A tyrosine on a loop, flanked by a proline and a cysteine, lay at the heart of the site on this target, a glycoside hydrolase family 13 N-terminal domain-containing protein from a gammaproteobacterium. The binder was a 91-residue miniprotein. Every structure and outcome here was predicted by computation, and none was checked at the bench.

Target sequence: MNNWESREGSPQPLGVNFIAAEQAWNFALYSKHAASVTLHLFHPDETQRPFYSYHFRPLLNKSGRIWYCRLAGDMVDGARYYAYQIDGPHDLQAGHRFDAQKWLLDPYCRAVYFPFSFSRRASIGPGSNAGKAPLGIIFCSTGSGGKLDASH

Starting binder: MARKKLSPEVKERLKKLLEKKAEELLKEAKKKGKPGALDIFLQLRKAADEFLEKLGLNPDDYQEDVFDIIEEIMEKYRGEFEDDDYTSYFQ

Backbone model:
């Protein structure tokens, strides 16, 4: 039995999902090799800088290969987009692509937003792609009735 | 707790479907140049979800198996994509 006090949120389902019973959003990311994970949240009119960042802790926010957290609804209020920064193997010469400066998509995001400043070359090349990355879109579930649902 | 696992039979059927889909997508893209890895990844994920739904399964229950299968396929075709691969956008 996992100790719920050492874990924040649920590893299932992957992606971003609202949990009405908890009035909170669950973020779950699958990553085989990540050593650290940071979640960034963005308002709809400011995609160059996150307004909130959550730093996952391996002992609290990880089960197997899944990194997850639960954020109270008021922490996510106004968020429209999200991205991750992930650190792990840095051996680009051996084909490992981890670069802690990159904003990365959630493989299980429901939809992708490409900001006007999007640069594919910034995502491929070394160094930061901050402000130039595609972002996952956060959707309120139909019928949840939360404040965030009204922003659709 | 552990996620649900696809039966070996269903898993093999999904692998074959996604390999065929990847080959079709790569053939189509070669007429226009190399495909983008992000687009291919997302289309494979969509196809996997549709396959599971047709079997009456909830795709949310099998996401680890689906991701592992798609990753294996994307690794098989590393070098076939434009200047990127799927890791340019994910982990």
């Amino acid at each position: 039995m996992n100790n719920w006090e050492s874990r924040e949120g649920s590893p299932q389902p992957l992606g971003v999902n609202f949990i009405a019973a908890e009035q909170a959003w669950n973020f779950a990311l699958y990553s085989k090799h990540a050593a650290s994970v940071t979640l960034h949240l963005f308002h709809p009119d400011e995609t160059q800088r996150p307004f909130y960042s959550y730093h996952f802790r391996p002992l609290l926010n990880k089960s197997g290969r899944i990194w997850y957290c639960r954020l109270a609804g008021d922490m996510v209020d106004g968020a429209r987009y999200y991205a991750y920064q992930i650190d792990g193997p840095h051996d680009l010469q051996a084909g490992h692509r981890f670069d802690a400066q990159k904003w990365l998509l959630d493989p299980y995001c429901r939809a992708v937003y490409f900001p006007f400043s999007f640069s594919r070359r910034a995502s491929i090349g070394p160094g930061s792609n901050a402000g130039k990355a595609p972002l996952g879109i956060i959707f309120c579930s139909t019928g949840s009735g939360g404040k965030l649902d009204a922003s659709h | 707790m552990a996620r649900k696992k696809l039966s070996p039979e269903v898993k093999e059927r999904l692998k074959k479907l996604l390999e065929k889909k990847a080959e079709e997508l790569l053939k189509e893209a070669k007429k226009k140049g190399k495909p983008g890895a992000l687009d291919i990844f997302l289309q494979l994920r969509k196809a996997a979800d549709e396959f599971l739904e047709k079997l009456g399964l909830n795709p949310d229950d099998y996401q680890e198996d689906v991701f592992d299968i798609i990753e294996e396929i994307m690794e098989k075709y590393r070098g076939e994509f434009e200047d990127d691969d799927y890791t340019s956008y994910f982990q």

That tyrosine was target Y108. The binder's second helix met its loop through F41 and R45, the third helix lay across target L14, Y30 and Y108, and the tail reached target L105 to P107. Each design was compared with the baseline, the best design up to that point.

M1E, at the binder's N-terminus, left predicted binding about the same. Neither methionine nor glutamate kept a steady target contact, so the chemistry here probably mattered little. The starting binder remained the baseline.

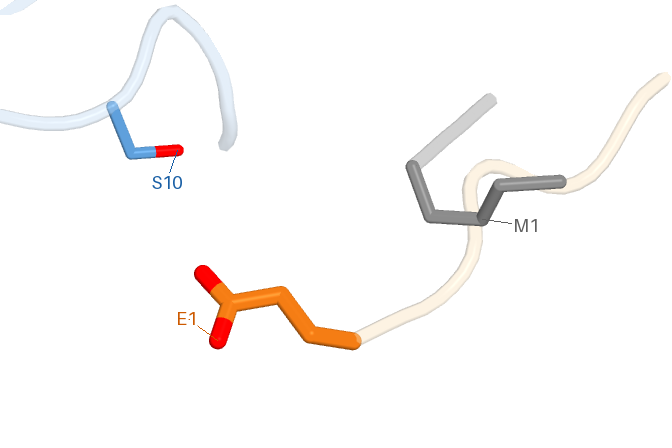
M1E near target S10, old binder overlaid on the new pose, with the old side chain gray, the new one orange and target residues blue. In every panel, a dashed line is a polar contact in that particular model; only those that persist from model to model count as bonds in the text.

With D60F, in the third helix, the design scored below the baseline. The aspartate had rested against target P13, whereas the phenylalanine variant could not be placed reliably. A bulky ring may have suited this spot less than a short, polar side chain.

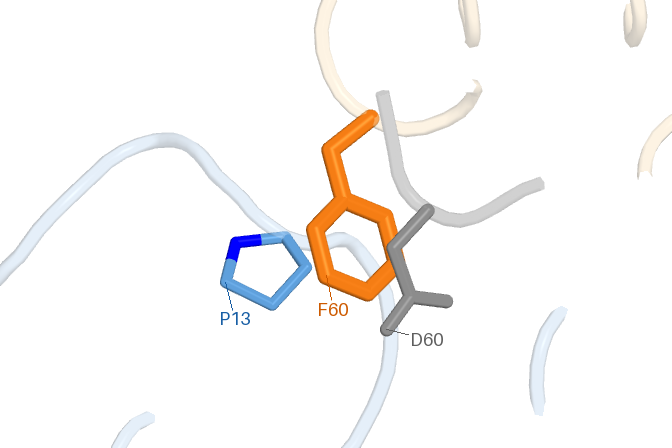
D60F beside target P13.

R45L in the second helix and F90K in the tail together made predicted binding far weaker. R45 had hydrogen-bonded to the backbone of target P107 and C109 and leaned on Y108, while F90 had covered target L105, D106 and P107. The variant's placement was uncertain. Leucine cannot make those side-chain hydrogen bonds, and lysine brings charge to a largely nonpolar contact, so either could have been responsible.

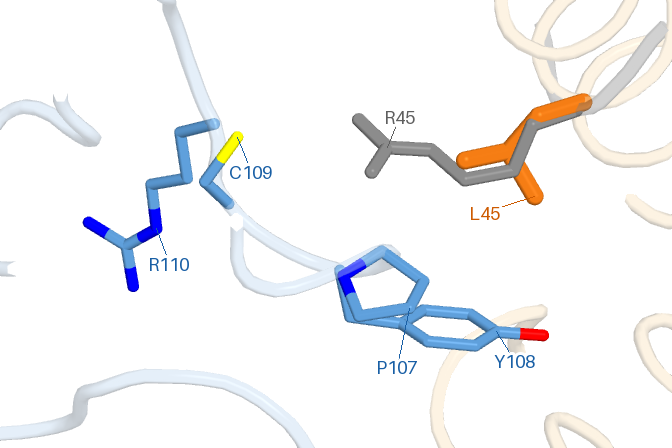
R45L, overlaid on the earlier pose, with target P107 to R110.

R45Y alone scored far below the baseline. It too yielded no dependable binding geometry. Arginine's flexible chain ends in a group that can donate several hydrogen bonds at once, and a rigid ring with one hydroxyl presumably could not serve the target's backbone in the same way.

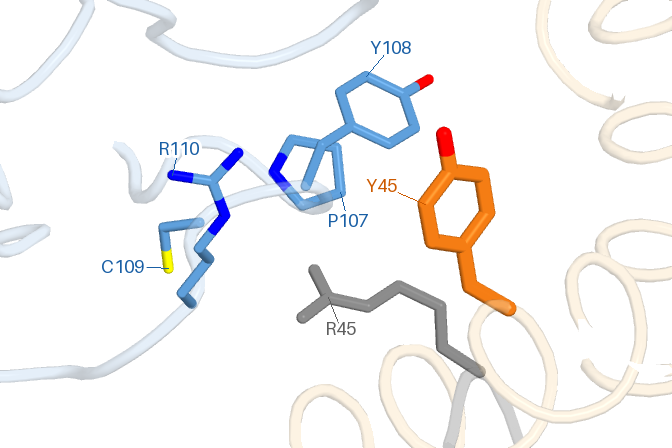
R45Y with target P107 to R110.

Predicted binding was weaker when R3E, near the N-terminus, was paired with F90L. R3 had hydrogen-bonded to the backbone of target P11 and touched Q12. The design reversed that residue's charge and shrank the side chain covering target L105 to P107, but its position was too uncertain to separate the effects.

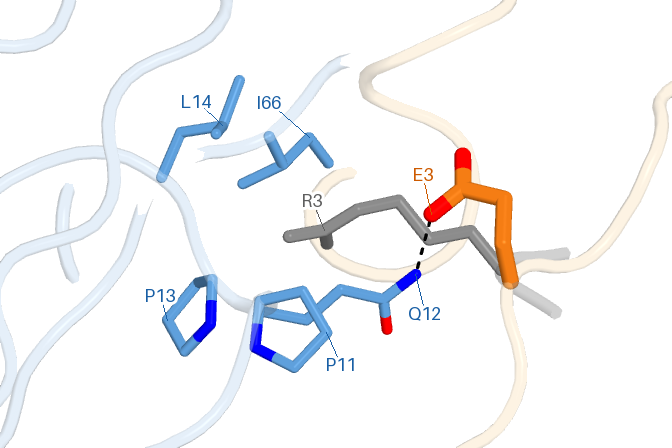
R3E with target P11 to L14 and I66.

Q43E in the second helix, combined with E64D in the third, scored above the baseline. Position 43 had no lasting target contact in either form. E64 had simply lain against target Y30, while D64 also hydrogen-bonded to it and formed a salt bridge with target R65. The shorter acid appeared better placed, although neither substitution was tested alone. Elsewhere, binder D60 gained contacts with target L14, while R3 and F41 lost theirs. Both substitutions entered the baseline.

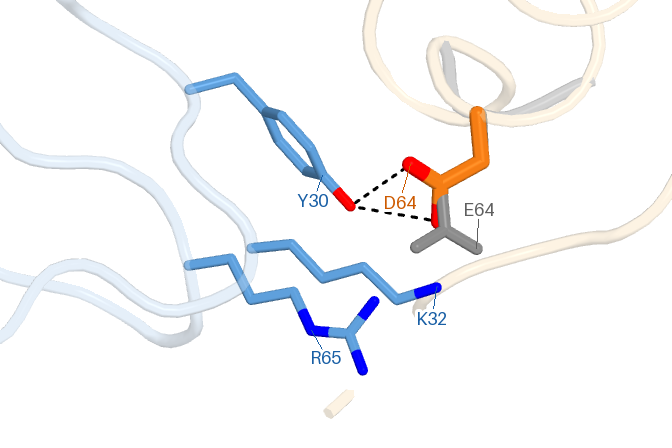
E64D with target Y30, K32 and R65, old binder overlaid on the new pose.

A design carrying M1E and R45A had far weaker predicted binding. No trustworthy pose emerged. M1 had only grazed target G64, and M1E had been neutral earlier, so the likelier cause was alanine's inability to replace R45's hydrogen bonds to the backbone of target P107, Y108 and C109.

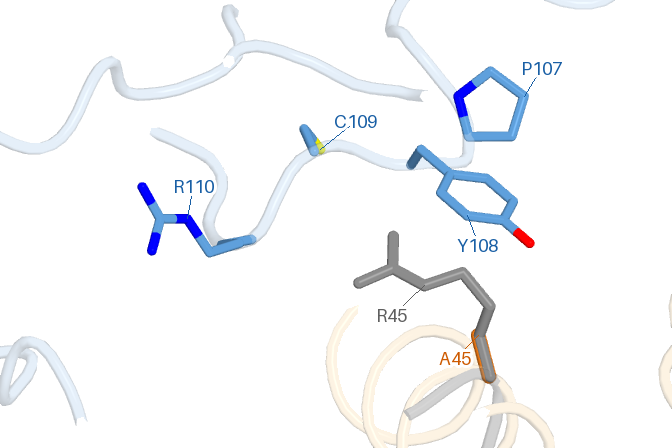
R45A, overlaid on the earlier pose, with target P107 to R110.

D49T, in the second helix, scored about level with the baseline and was not kept. The aspartate's hydrogen bond to target Y108 gave way to a faint contact, and binder R45 lost its bond to target C109. Those bonds were apparently dispensable here.

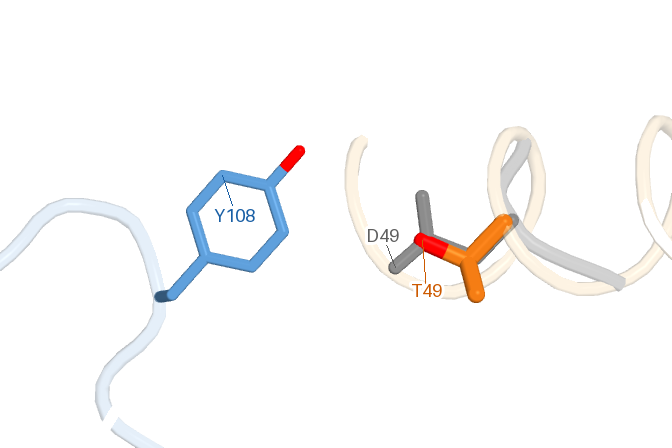
D49T beside target Y108.

Q63V, in the third helix, made predicted binding far stronger. Glutamine had packed against target Y30 and Y108, and valine kept both while adding L14. A compact hydrophobic side chain probably fitted between a leucine and two aromatic rings better than an amide, which is costly to bury without hydrogen-bond partners. Binder F41 also regained target P107, M-terminal contacts aside, and binder F67 and D68 engaged target Y30 and K32, respectively. This design became the baseline.

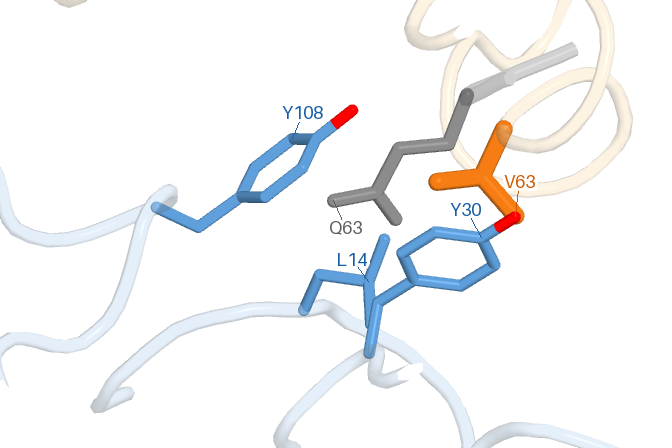
Q63V among target L14, Y30 and Y108.

V66I in the third helix, with Q91E at the C-terminus, scored far below the baseline. Position 66 only brushed target Y108 either way. Q91 had made a backbone hydrogen bond to target S31 and nestled against I86, F98 and L104; glutamate kept only F98 and bonded to H96 instead. A charged side chain may have been driven from this hydrophobic niche, though V66I could also have contributed.

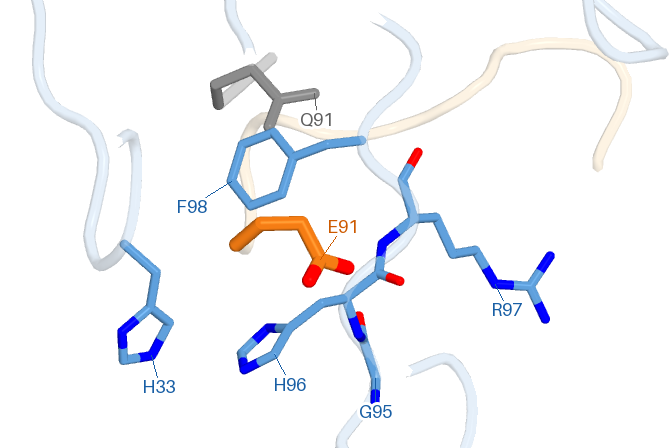
Q91E with target H33 and G95 to F98, old binder overlaid on the new pose.

Predicted binding became far weaker with L42D, in the second helix. Leucine had lightly touched target P107, C109 and V112, whereas aspartate held no stable contact, and binder R45 lost its bond to C109. Salt bridges gained elsewhere did not compensate. Even a light contact can sit in surroundings that disfavor charge, which seemed to be the case here.

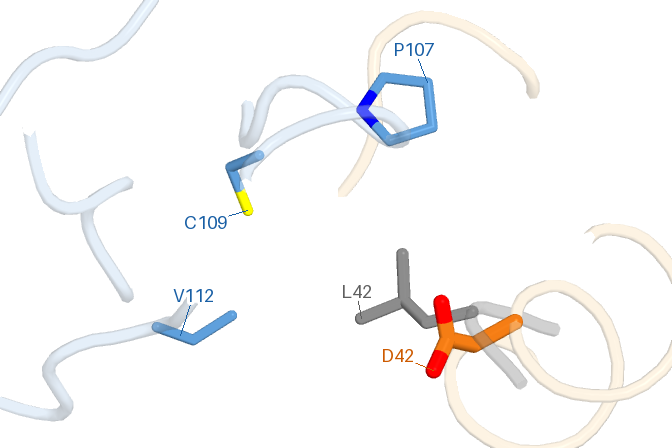
L42D near target P107, C109 and V112.

D68Y, in the third helix, also scored far below the baseline. The aspartate's salt bridge with target K32 disappeared, and tyrosine found no regular partner. Binder E71 lost its bridge to K32 too, and V63 and F67 lost some packing, suggesting that the charge pair had helped seat the helix.

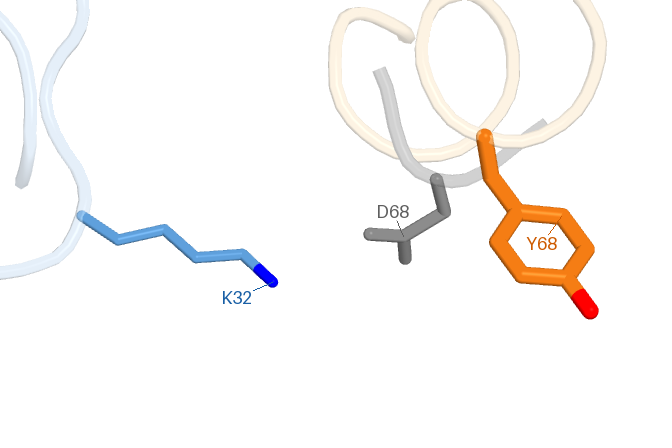
D68Y near target K32.

For F67M, in the same helix, predicted binding was stronger. Both side chains packed against target Y30, P107 and Y108, so the local contacts did not explain the gain, though flexible methionine may have fitted the space more closely. Farther away, binder D84 gained a salt bridge with target R120. The substitution was carried forward.

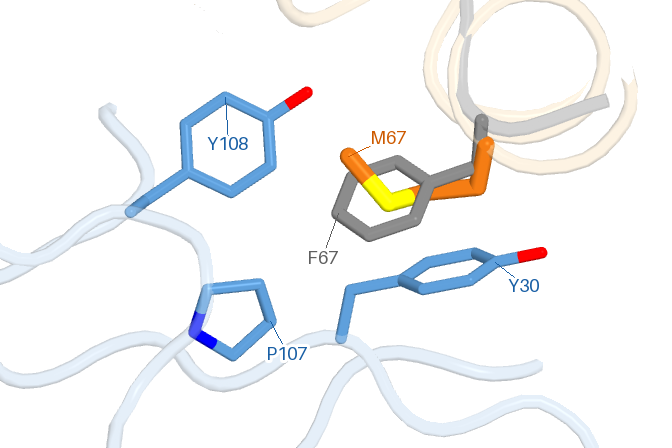
F67M among target Y30, P107 and Y108.

D49N, together with Y89H in the tail, scored below the baseline. Position 49 skimmed target Y108 before and after. Y89 had formed a backbone-to-backbone hydrogen bond with target L105 and rested on S123 and P134, but histidine lay against P107 instead. The binder shifted, its Y86 took over the L105 bond, and D64 lost its hydrogen bond to target Y30. These changes pointed toward position 89 without excluding D49N.

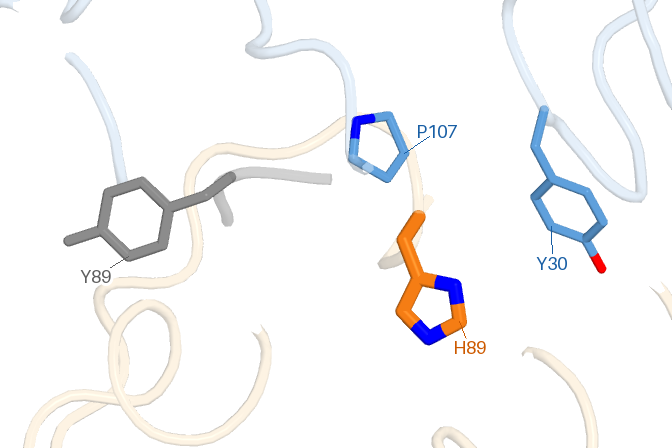
Y89H with target Y30 and P107, old binder overlaid on the new pose.

Y89I on its own gave weaker predicted binding. Isoleucine made only glancing contact with target P107, the binder again moved, and the L105 bond was lost. Any of these residues can offer the same backbone atoms, so tyrosine's large ring had probably been holding the tail where that bond could form.

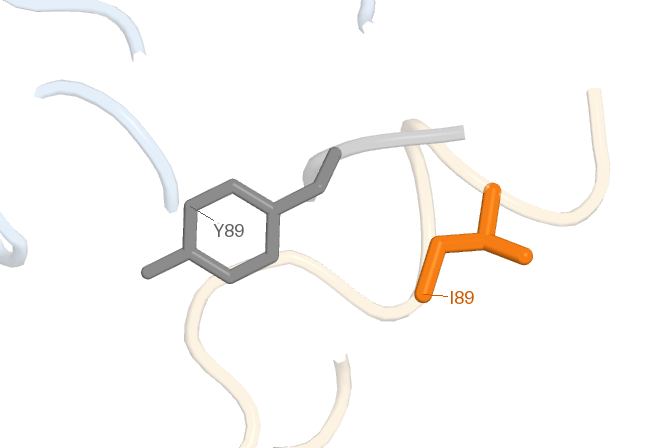
Y89I, old binder overlaid on the new pose, with no target residue near enough to draw.

With R45K, the design scored below the baseline. Lysine preserved the positive charge and lay against target P107 and Y108, but lacked arginine's hydrogen bonds to the P107 and C109 backbone. Charge alone was apparently insufficient.

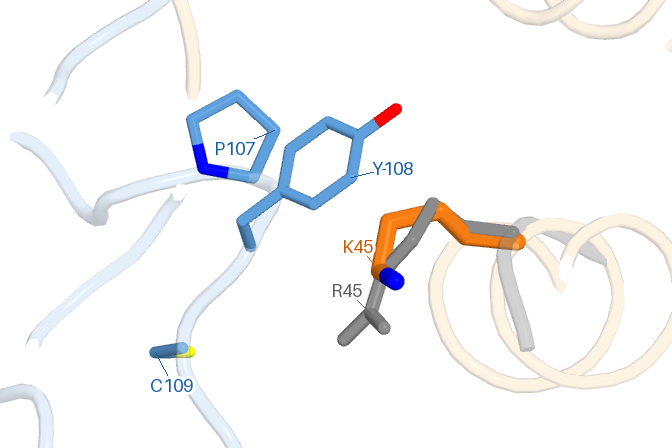
R45K with target P107 to C109.

The best design carried Q43E, Q63V, E64D and F67M. It scored far above the starting binder, and its interface was modelled with confidence.

Final binder: MARKKLSPEVKERLKKLLEKKAEELLKEAKKKGKPGALDIFLELRKAADEFLEKLGLNPDDYVDDVMDIIEEIMEKYRGEFEDDDYTSYFQ

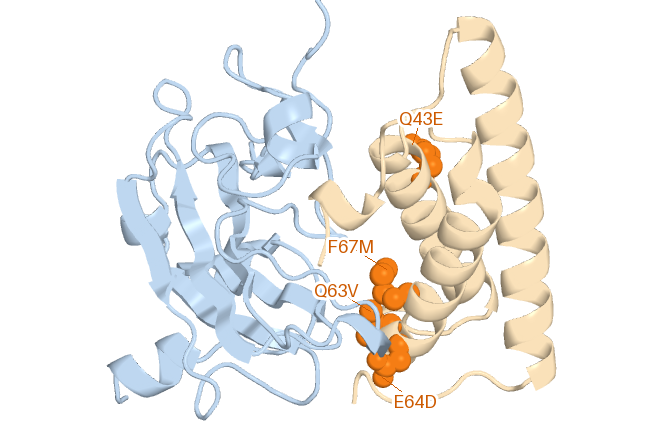
The final complex, target pale blue and binder pale orange, with side chains that differ from the start as orange spheres.

The predictions favored a binder that gripped the target's P107 to C109 loop with arginine at position 45 and kept a nonpolar residue at 42. Along the third helix, they favored compact valine at 63 and methionine at 67 against the hydrophobic surface of target L14, Y30, P107 and Y108. Beside these, they favored aspartate at 68 for target K32 and, less certainly, at 64 for target Y30 and R65. In the tail, tyrosine was preferred at 89, and F90 and Q91 looked worth keeping, although they were changed only alongside other residues. Positions 1 and 49 showed some tolerance. The changes to avoid were replacing R45, even with lysine, shrinking Y89, putting a negative charge at 42, or placing an aromatic ring at 60 or 68.